# Side-chain swaps in a nanobody against a BLUF domain protein

The starting design is a nanobody of 116 residues, modelled against a BLUF domain-containing protein from Sphingobacteriaceae. All the structures and effects on binding described here come from computer prediction, not from laboratory experiments.

Target sequence: MNAHSRPFFALIFVSSVTEILSKEEVSVIVEAERKQSNSNGLSGMAIVLGGNVLRYVEGNEENVIAEFKQASRNYNITNIIKLFDGSIAHRYFENYLFMSNVHPSLSDFKSPEMKEYLEECLSIDSMPMRIIKDFIKNNT

Starting nanobody: EVQLVESGGGLVQAGGSLRLSCAASGSLGSINVMGWYRQAPGKQRVVVASITRDGTTKYSNSVKGRFTISRDNAKNTVYLQMNSLKPEDTAVYYCWLALSLSVKYWGQGTQVTVSS

Computed backbone of the complex, before any changes:
Amino acid sequence: MNAHSRPFFALIFVSSVTEILSKEEVSVIVEAERKQSNSNGLSGMAIVLGGNVLRYVEGNEENVIAEFKQASRNYNITNIIKLFDGSIAHRYFENYLFMSNVHPSLSDFKSPEMKEYLEECLSIDSMPMRIIKDFIKNNT
Amino acid sequence: EVQLVESGGGLVQAGGSLRLSCAASGSLGSINVMGWYRQAPGKQRVVVASITRDGTTKYSNSVKGRFTISRDNAKNTVYLQMNSLKPEDTAVYYCWLALSLSVKYWGQGTQVTVSS
């Protein structure tokens, strides 16, 4: 008998920025995305490395899918690529977390505690965590 | 396609007021951030004010206390009330909106000229 529960859903997509955003623009957008994520019961990461953006979104399946549909609804975004979607057993992150090498002062991973937390999450043997780890490695 | 329609610019004497409006149309979901930036002649553009969907505002130091940003979520419209205008406020004002870290739209701009 195959008895298991996968009550959450995860999705990864990547895109390229159309232009490099200023620190002030990024700060406002990140704050707004964090608030929206929290209000929808979603968690994950937004990662900006150079001109490449990765979003990892986890939570309730309907809300994860809606987040992706909103991100892809703009008909002029031809470079958005979905790297993963699937059910997961538990959320990997508690919050919307932000990482950037373009504006590192805005990153949530400045303290040793937060860096260790990230390493622990990315060390989990799963396809979505491996994809995030590879993205970071290949763009740093 | 997203269209941004700006209005309300013009010529005004120092100490005067103007109200800018910008309506966003097209196939959009919820717009997380709307705002204004300006570009004075020979200078780089700078963010003037922003407002999130829940009404949280931020202002540059040069306009705090004089400018007020607001939005009408039902109309996807952002406003900039500009009071106590100074000649240094002379610039092209652009509205902008962001759906994500990757997707930003901006308008063609409206000229504001403040004479001394």

Residues are numbered sequentially along each chain, without an antibody numbering scheme. The nanobody lies against a target helix, with its Val33, Ala98 and Leu101 gathered around the target's Ile29. Its CDR1 loop hydrogen-bonds to the target's Gln36 and Gln70, CDR2 meets Lys35, and CDR3 reaches Ser15, Glu19 and Glu25.

Each mutant carries one swap in the nanobody and is compared with the working design, the best so far.

## Tyrosine in place of Ser102

What does an aromatic ring do at this CDR3 position?

Result: The mutant comes out far behind in the prediction. Ser102 hydrogen-bonds to Ser15 on a target strand, whereas with tyrosine the nanobody has no reliable placement. The ring is probably too bulky for the site.

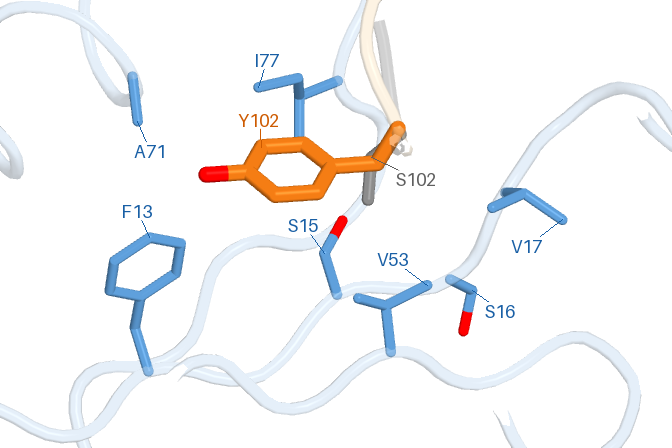
Tyrosine in place of Ser102 near the target's Ser15, Val17 and Val53, with the old side chain gray, the new one orange and target residues blue. In every panel, a dashed line is a polar contact in that particular model; the text counts only contacts that most of the models share.

## Histidine in place of Ser100

How does histidine fare nearby in CDR3?

Result: It comes out behind in the prediction. Ser100 only grazes the target's Ile29 and Glu33, and the histidine mutant finds no dependable pose. So little contact is at stake that the cause is unclear.

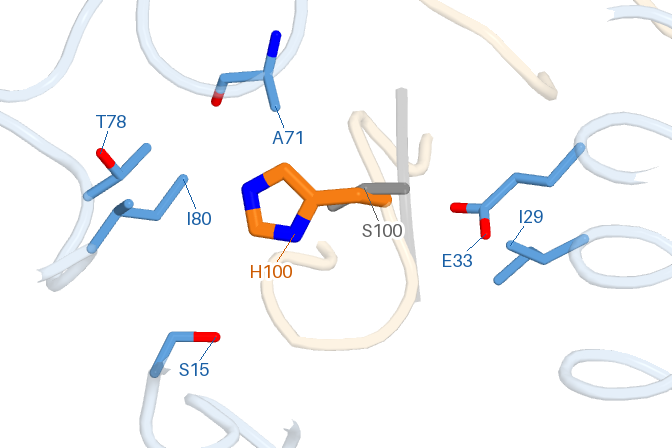
Histidine in place of Ser100, with the target's Ile29, Glu33 and Thr78.

## Glutamate in place of Thr56

What follows from adding a negative charge to CDR2?

Result: The prediction puts this mutant behind. Thr56 hydrogen-bonds to the target's Lys35, and with glutamate the docking becomes uncertain. An acid might seem a natural partner, but that lysine already pairs with the nanobody's Asp54, and a longer, charged neighbour may fit poorly.

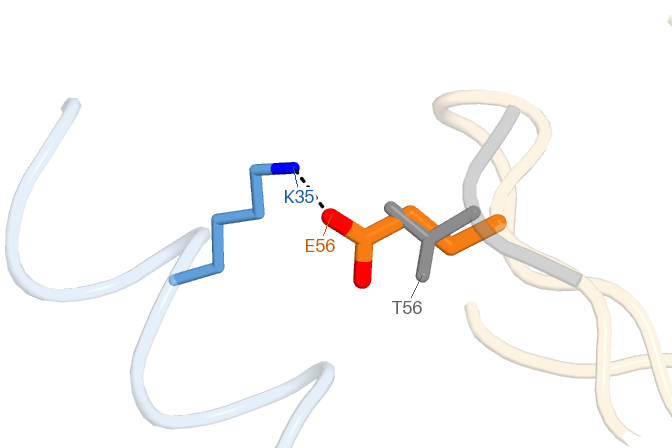
Glutamate in place of Thr56, with the target's Lys35.

## Valine in place of Leu101

Does the length of this hydrophobic CDR3 residue matter?

Result: Valine comes out far behind in the prediction. Leu101 rests against the target's Ile29, Val30 and Phe98, and its backbone hydrogen-bonds to Glu33. The mutant has no trustworthy pose, perhaps because valine cannot reach as deeply into this nonpolar patch.

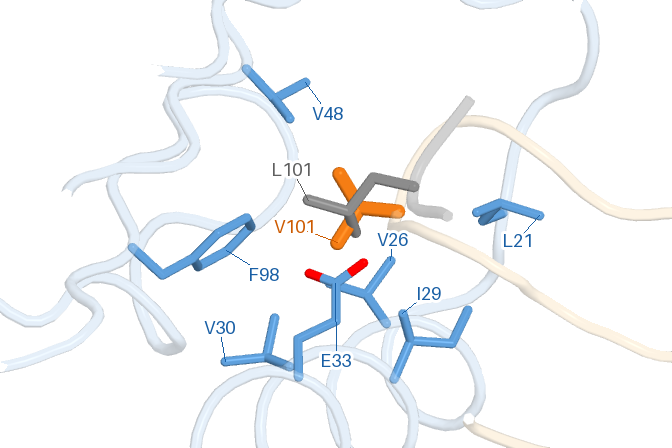
Valine in place of Leu101, with the target's Ile29, Val30 and Phe98.

## Aspartate in place of Lys104

What happens when this CDR3 charge is reversed?

Result: In the prediction, the mutant falls behind. Lys104 forms salt bridges with the target's Glu19 and Glu25 and lies against Leu21. Aspartate leaves the pose unresolved, plausibly because it brings negative charge to an acidic site.

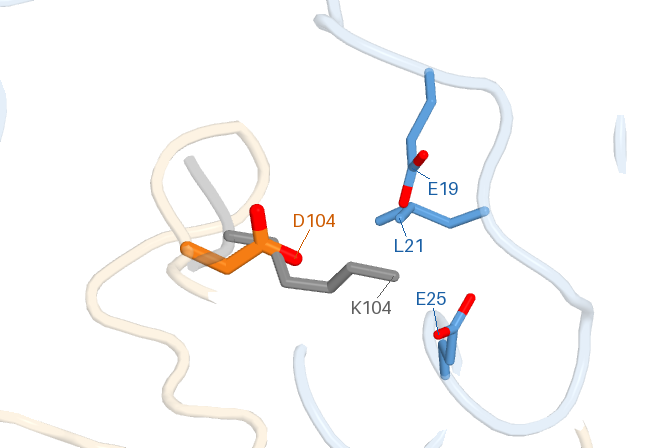
Aspartate in place of Lys104, laid onto the earlier design's pose, with the target's Glu19, Leu21 and Glu25.

## Threonine in place of Leu28

How does a smaller, more polar residue do in CDR1?

Result: The prediction is about level, and the swap is not kept. Leu28 just brushes the target's Arg73, and threonine makes no consistent contact, suggesting a peripheral position. The nanobody's Leu101 also loses its contacts with the target's Val30 and Glu33, at no evident cost.

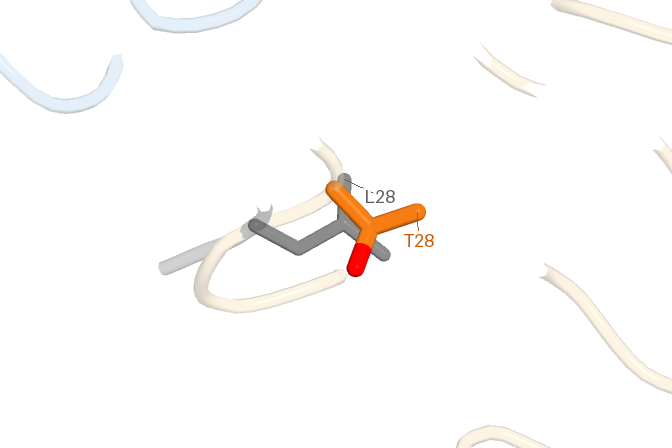
Threonine in place of Leu28, with no target residue close enough to be drawn.

## Glycine in place of Ser100

What if this position has no side chain?

Result: The mutant comes out roughly even in the prediction, so serine stays. Like serine, glycine skims the target's Ile29 and Glu33, now along with Leu21. Elsewhere, the nanobody's Tyr37 gains a hydrogen bond to the target's Glu25, Leu101 trades Val30 for Val53, and Ser50 loses its packing against Val28. These shifts may offset one another.

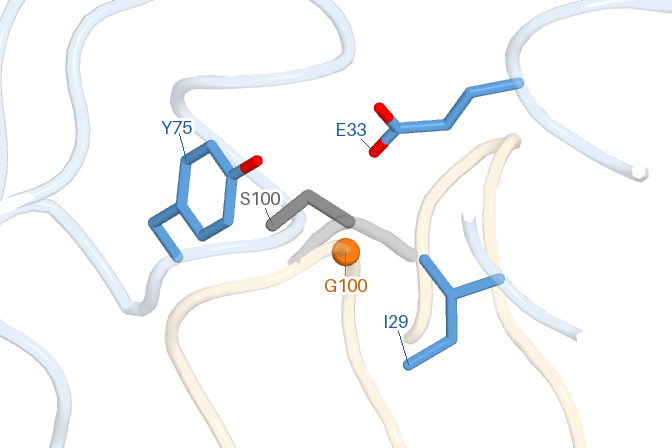
Glycine in place of Ser100, with the target's Ile29, Glu33 and Tyr75.

## Valine in place of Asn32

How does a nonpolar residue compare with an amide in CDR1?

Result: Valine comes out far ahead in the prediction and joins the working design. Asn32 hydrogen-bonds to the target's Gln36, while valine lightly touches Ile29, Ala32 and Glu33. The nanobody's Val103 gains packing against the target's Thr18, and Leu101 gives up Val30 and Glu33. A compact hydrophobic group may suit this largely nonpolar helix face, though such light contact does not fully explain the gain.

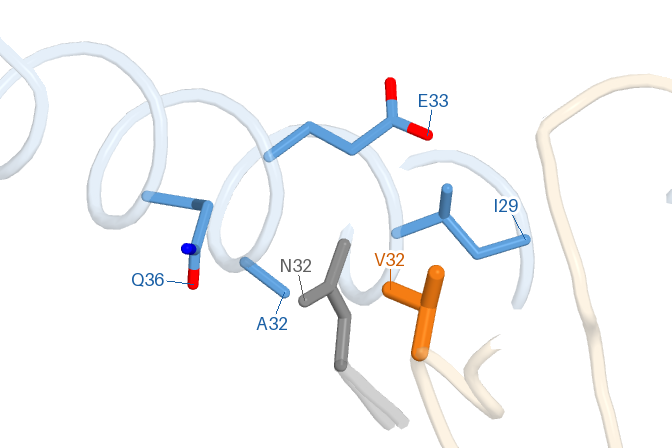
Valine in place of Asn32, with the target's Ile29, Ala32, Glu33 and Gln36.

## Isoleucine in place of Val33

What does one extra carbon do at the next CDR1 position?

Result: The prediction leaves this mutant far behind. Val33 nestles against the target's Val28 and Ile29, but isoleucine holds no stable contact. CDR3 shifts too, gaining packing against the target's Tyr75, Val53 and Val17 while Ser102 loses a backbone hydrogen bond to Thr18. The fit at the helix seems too close for a larger residue.

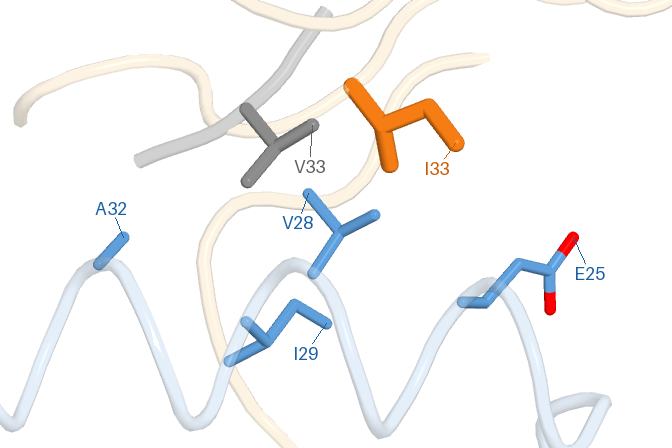
Isoleucine in place of Val33, with the target's Val28, Ile29 and Ala32.

## Serine in place of Val32

How does a small polar residue compare with valine?

Result: Serine comes out behind in the prediction. It keeps valine's faint contact with the target's Ala32 and Glu33 but misses Ile29, which suggests that nonpolar contact there is useful.

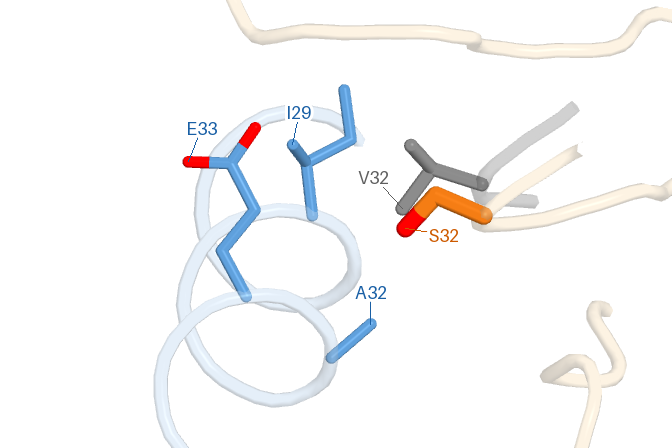
Serine in place of Val32, with the target's Ile29, Ala32 and Glu33.

## Alanine in place of Ser100

What is the effect of removing only the hydroxyl?

Result: This mutant lands far behind in the prediction. Serine grazes the target's Leu21, Ile29 and Glu33, and alanine yields no convincing pose. The contacts do not explain this. Glycine also lacks the hydroxyl and is tolerated, although in the design that still has Asn32.

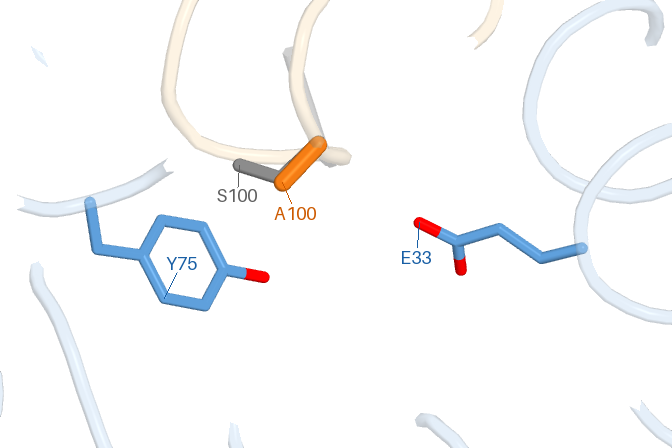
Alanine in place of Ser100, with the target's Glu33 and Tyr75.

## Asparagine in place of Ser50

How does a larger polar residue fare in CDR2?

Result: The mutant comes out ahead in the prediction, and the working design now carries Val32 and Asn50. Both serine and asparagine only brush the target's Val28. However, the nanobody's Val32 now packs against the target's Ile29, while Val103 loses Thr18. The benefit may be indirect, through better seating on the helix.

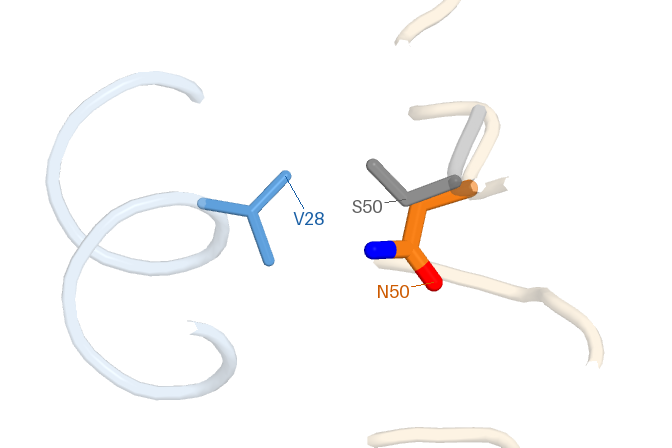
Asparagine in place of Ser50, with the target's Val28.

## Phenylalanine in place of Lys104

What happens with an uncharged ring here?

Result: Phenylalanine comes out far behind in the prediction. It still lies against the target's Glu19 and Leu21 but cannot form lysine's salt bridges to Glu19 and Glu25. The nanobody's Val32 also loses the target's Ile29, and Ser102 loses its backbone bonds to Thr18, despite new packing by Trp96 and Val103. Together with the aspartate mutant, this points to a need for positive charge.

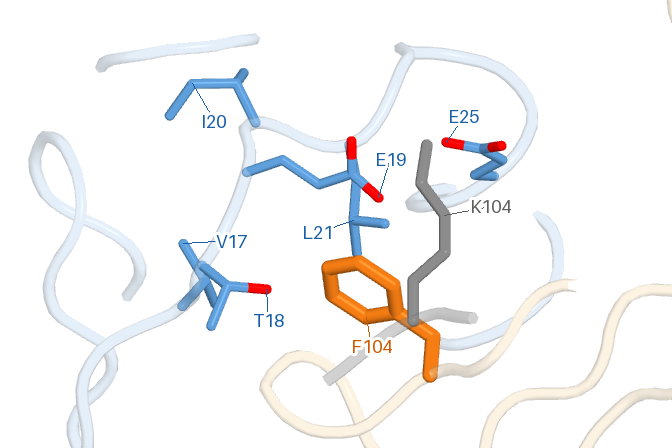
Phenylalanine in place of Lys104, with the target's Glu19, Leu21 and Glu25.

## Asparagine in place of Val32

How does the original residue do alongside Asn50?

Result: The prediction places it far behind. Valine's packing against the target's Ile29 gives way to glancing contact with Ala32 and Glu33, and the earlier hydrogen bond to Gln36 does not return. A polar group again seems a poor match.

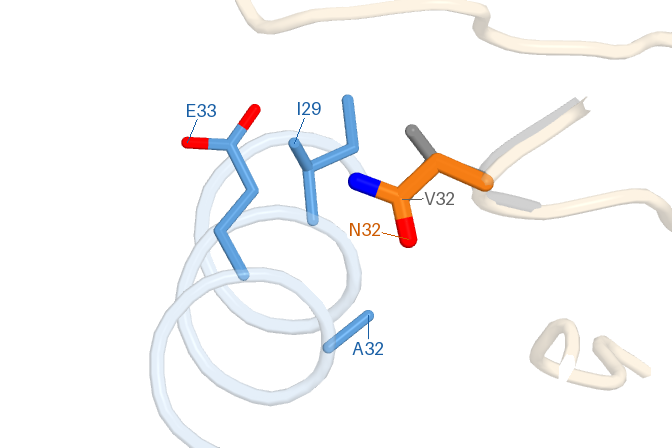
Asparagine in place of Val32, with the target's Ile29, Ala32 and Glu33.

## Phenylalanine in place of Val32

What about a larger hydrophobic side chain?

Result: It comes out far behind in the prediction. Valine sits against the target's Ile29, whereas phenylalanine finds no lasting contact. The nanobody's Thr52 and Tyr105 lose the target's Ala32 and Ile77 respectively, although Leu101 gains Val53. The site apparently selects for size as well as nonpolar character.

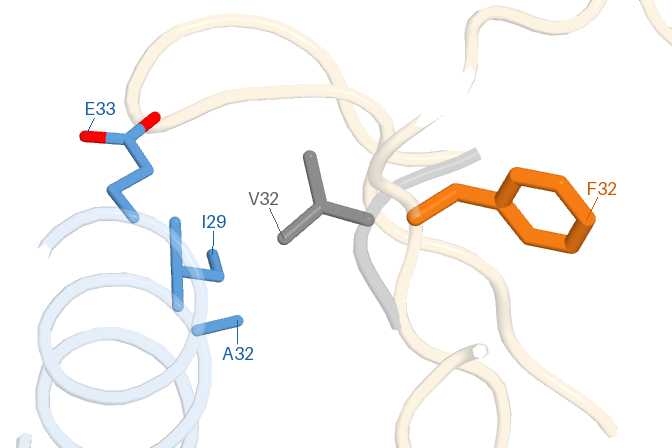
Phenylalanine in place of Val32, with the target's Ile29, Ala32 and Glu33.

## Alanine in place of Ser102

Does this CDR3 hydroxyl matter?

Result: The two designs are about level in the prediction, and serine is retained. Alanine exchanges the hydrogen bond to the target's Ser15 for packing against Val17 and Val53, while the backbone bonds to Thr18 persist. Given the tyrosine mutant, small size seems more important than polarity.

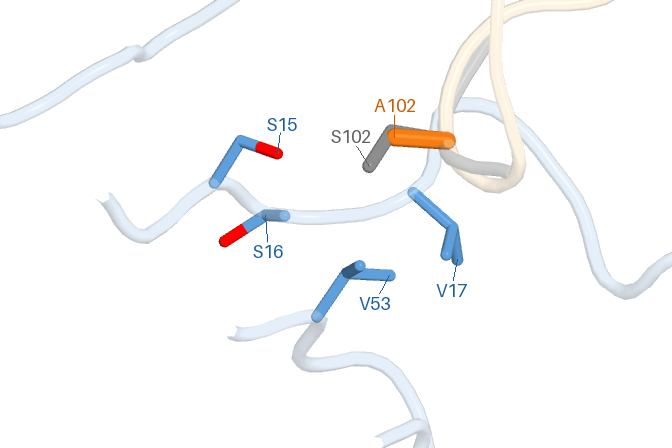
Alanine in place of Ser102, with the target's Ser15, Val17 and Val53.

## Threonine in place of Ser30

What does an added methyl group do in CDR1?

Result: The mutant comes out neither ahead nor behind in the prediction and is not adopted. Both residues hydrogen-bond to the target's Gln70 and pack against it, as their shared hydroxyl would suggest. The nanobody's Arg53 loses a hydrogen bond to the target's Gln36, with little apparent effect.

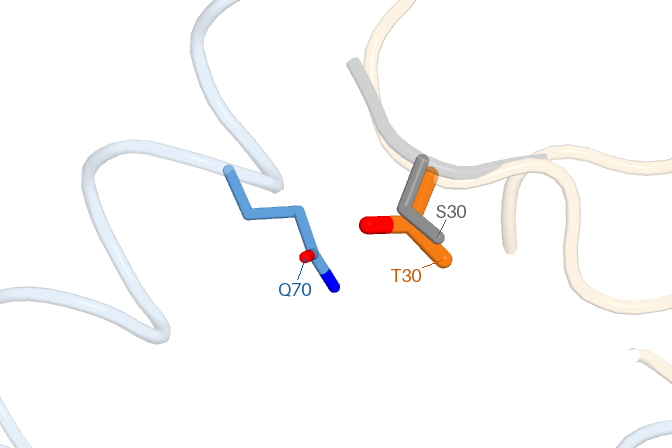
Threonine in place of Ser30, with the target's Gln70.

## The final design and what this target wants

The best design has valine in place of Asn32 and asparagine in place of Ser50. It comes out far ahead of the start in the prediction, with moderate confidence in its modelled interface.

Final nanobody: EVQLVESGGGLVQAGGSLRLSCAASGSLGSIVVMGWYRQAPGKQRVVVANITRDGTTKYSNSVKGRFTISRDNAKNTVYLQMNSLKPEDTAVYYCWLALSLSVKYWGQGTQVTVSS

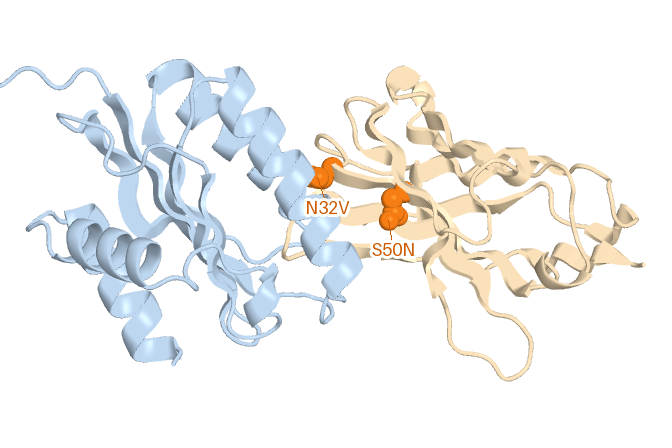
The whole final complex, with the target pale blue, the nanobody pale orange and the side chains that differ from the start as orange spheres.

The predictions favor closely fitted hydrophobic residues around the target's Ile29: valine at nanobody positions 32 and 33, and leucine at 101, which also reaches the target's Val26 and Phe98. They disfavor polar or bulky residues at 32, a longer side chain at 33 and a shorter one at 101. Asparagine is preferred to serine at 50, possibly for an indirect reason.

Around that core, the predictions favor lysine at nanobody position 104, facing the target's Glu19 and Glu25, over an acid or a nonpolar ring. They favor a small residue at 102, where the backbone bonds to the target's Thr18, and threonine over glutamate at 56, beside the target's Lys35. Position 100 is best left as serine, since histidine and alanine both fall behind, while positions 28 and 30 each tolerate threonine.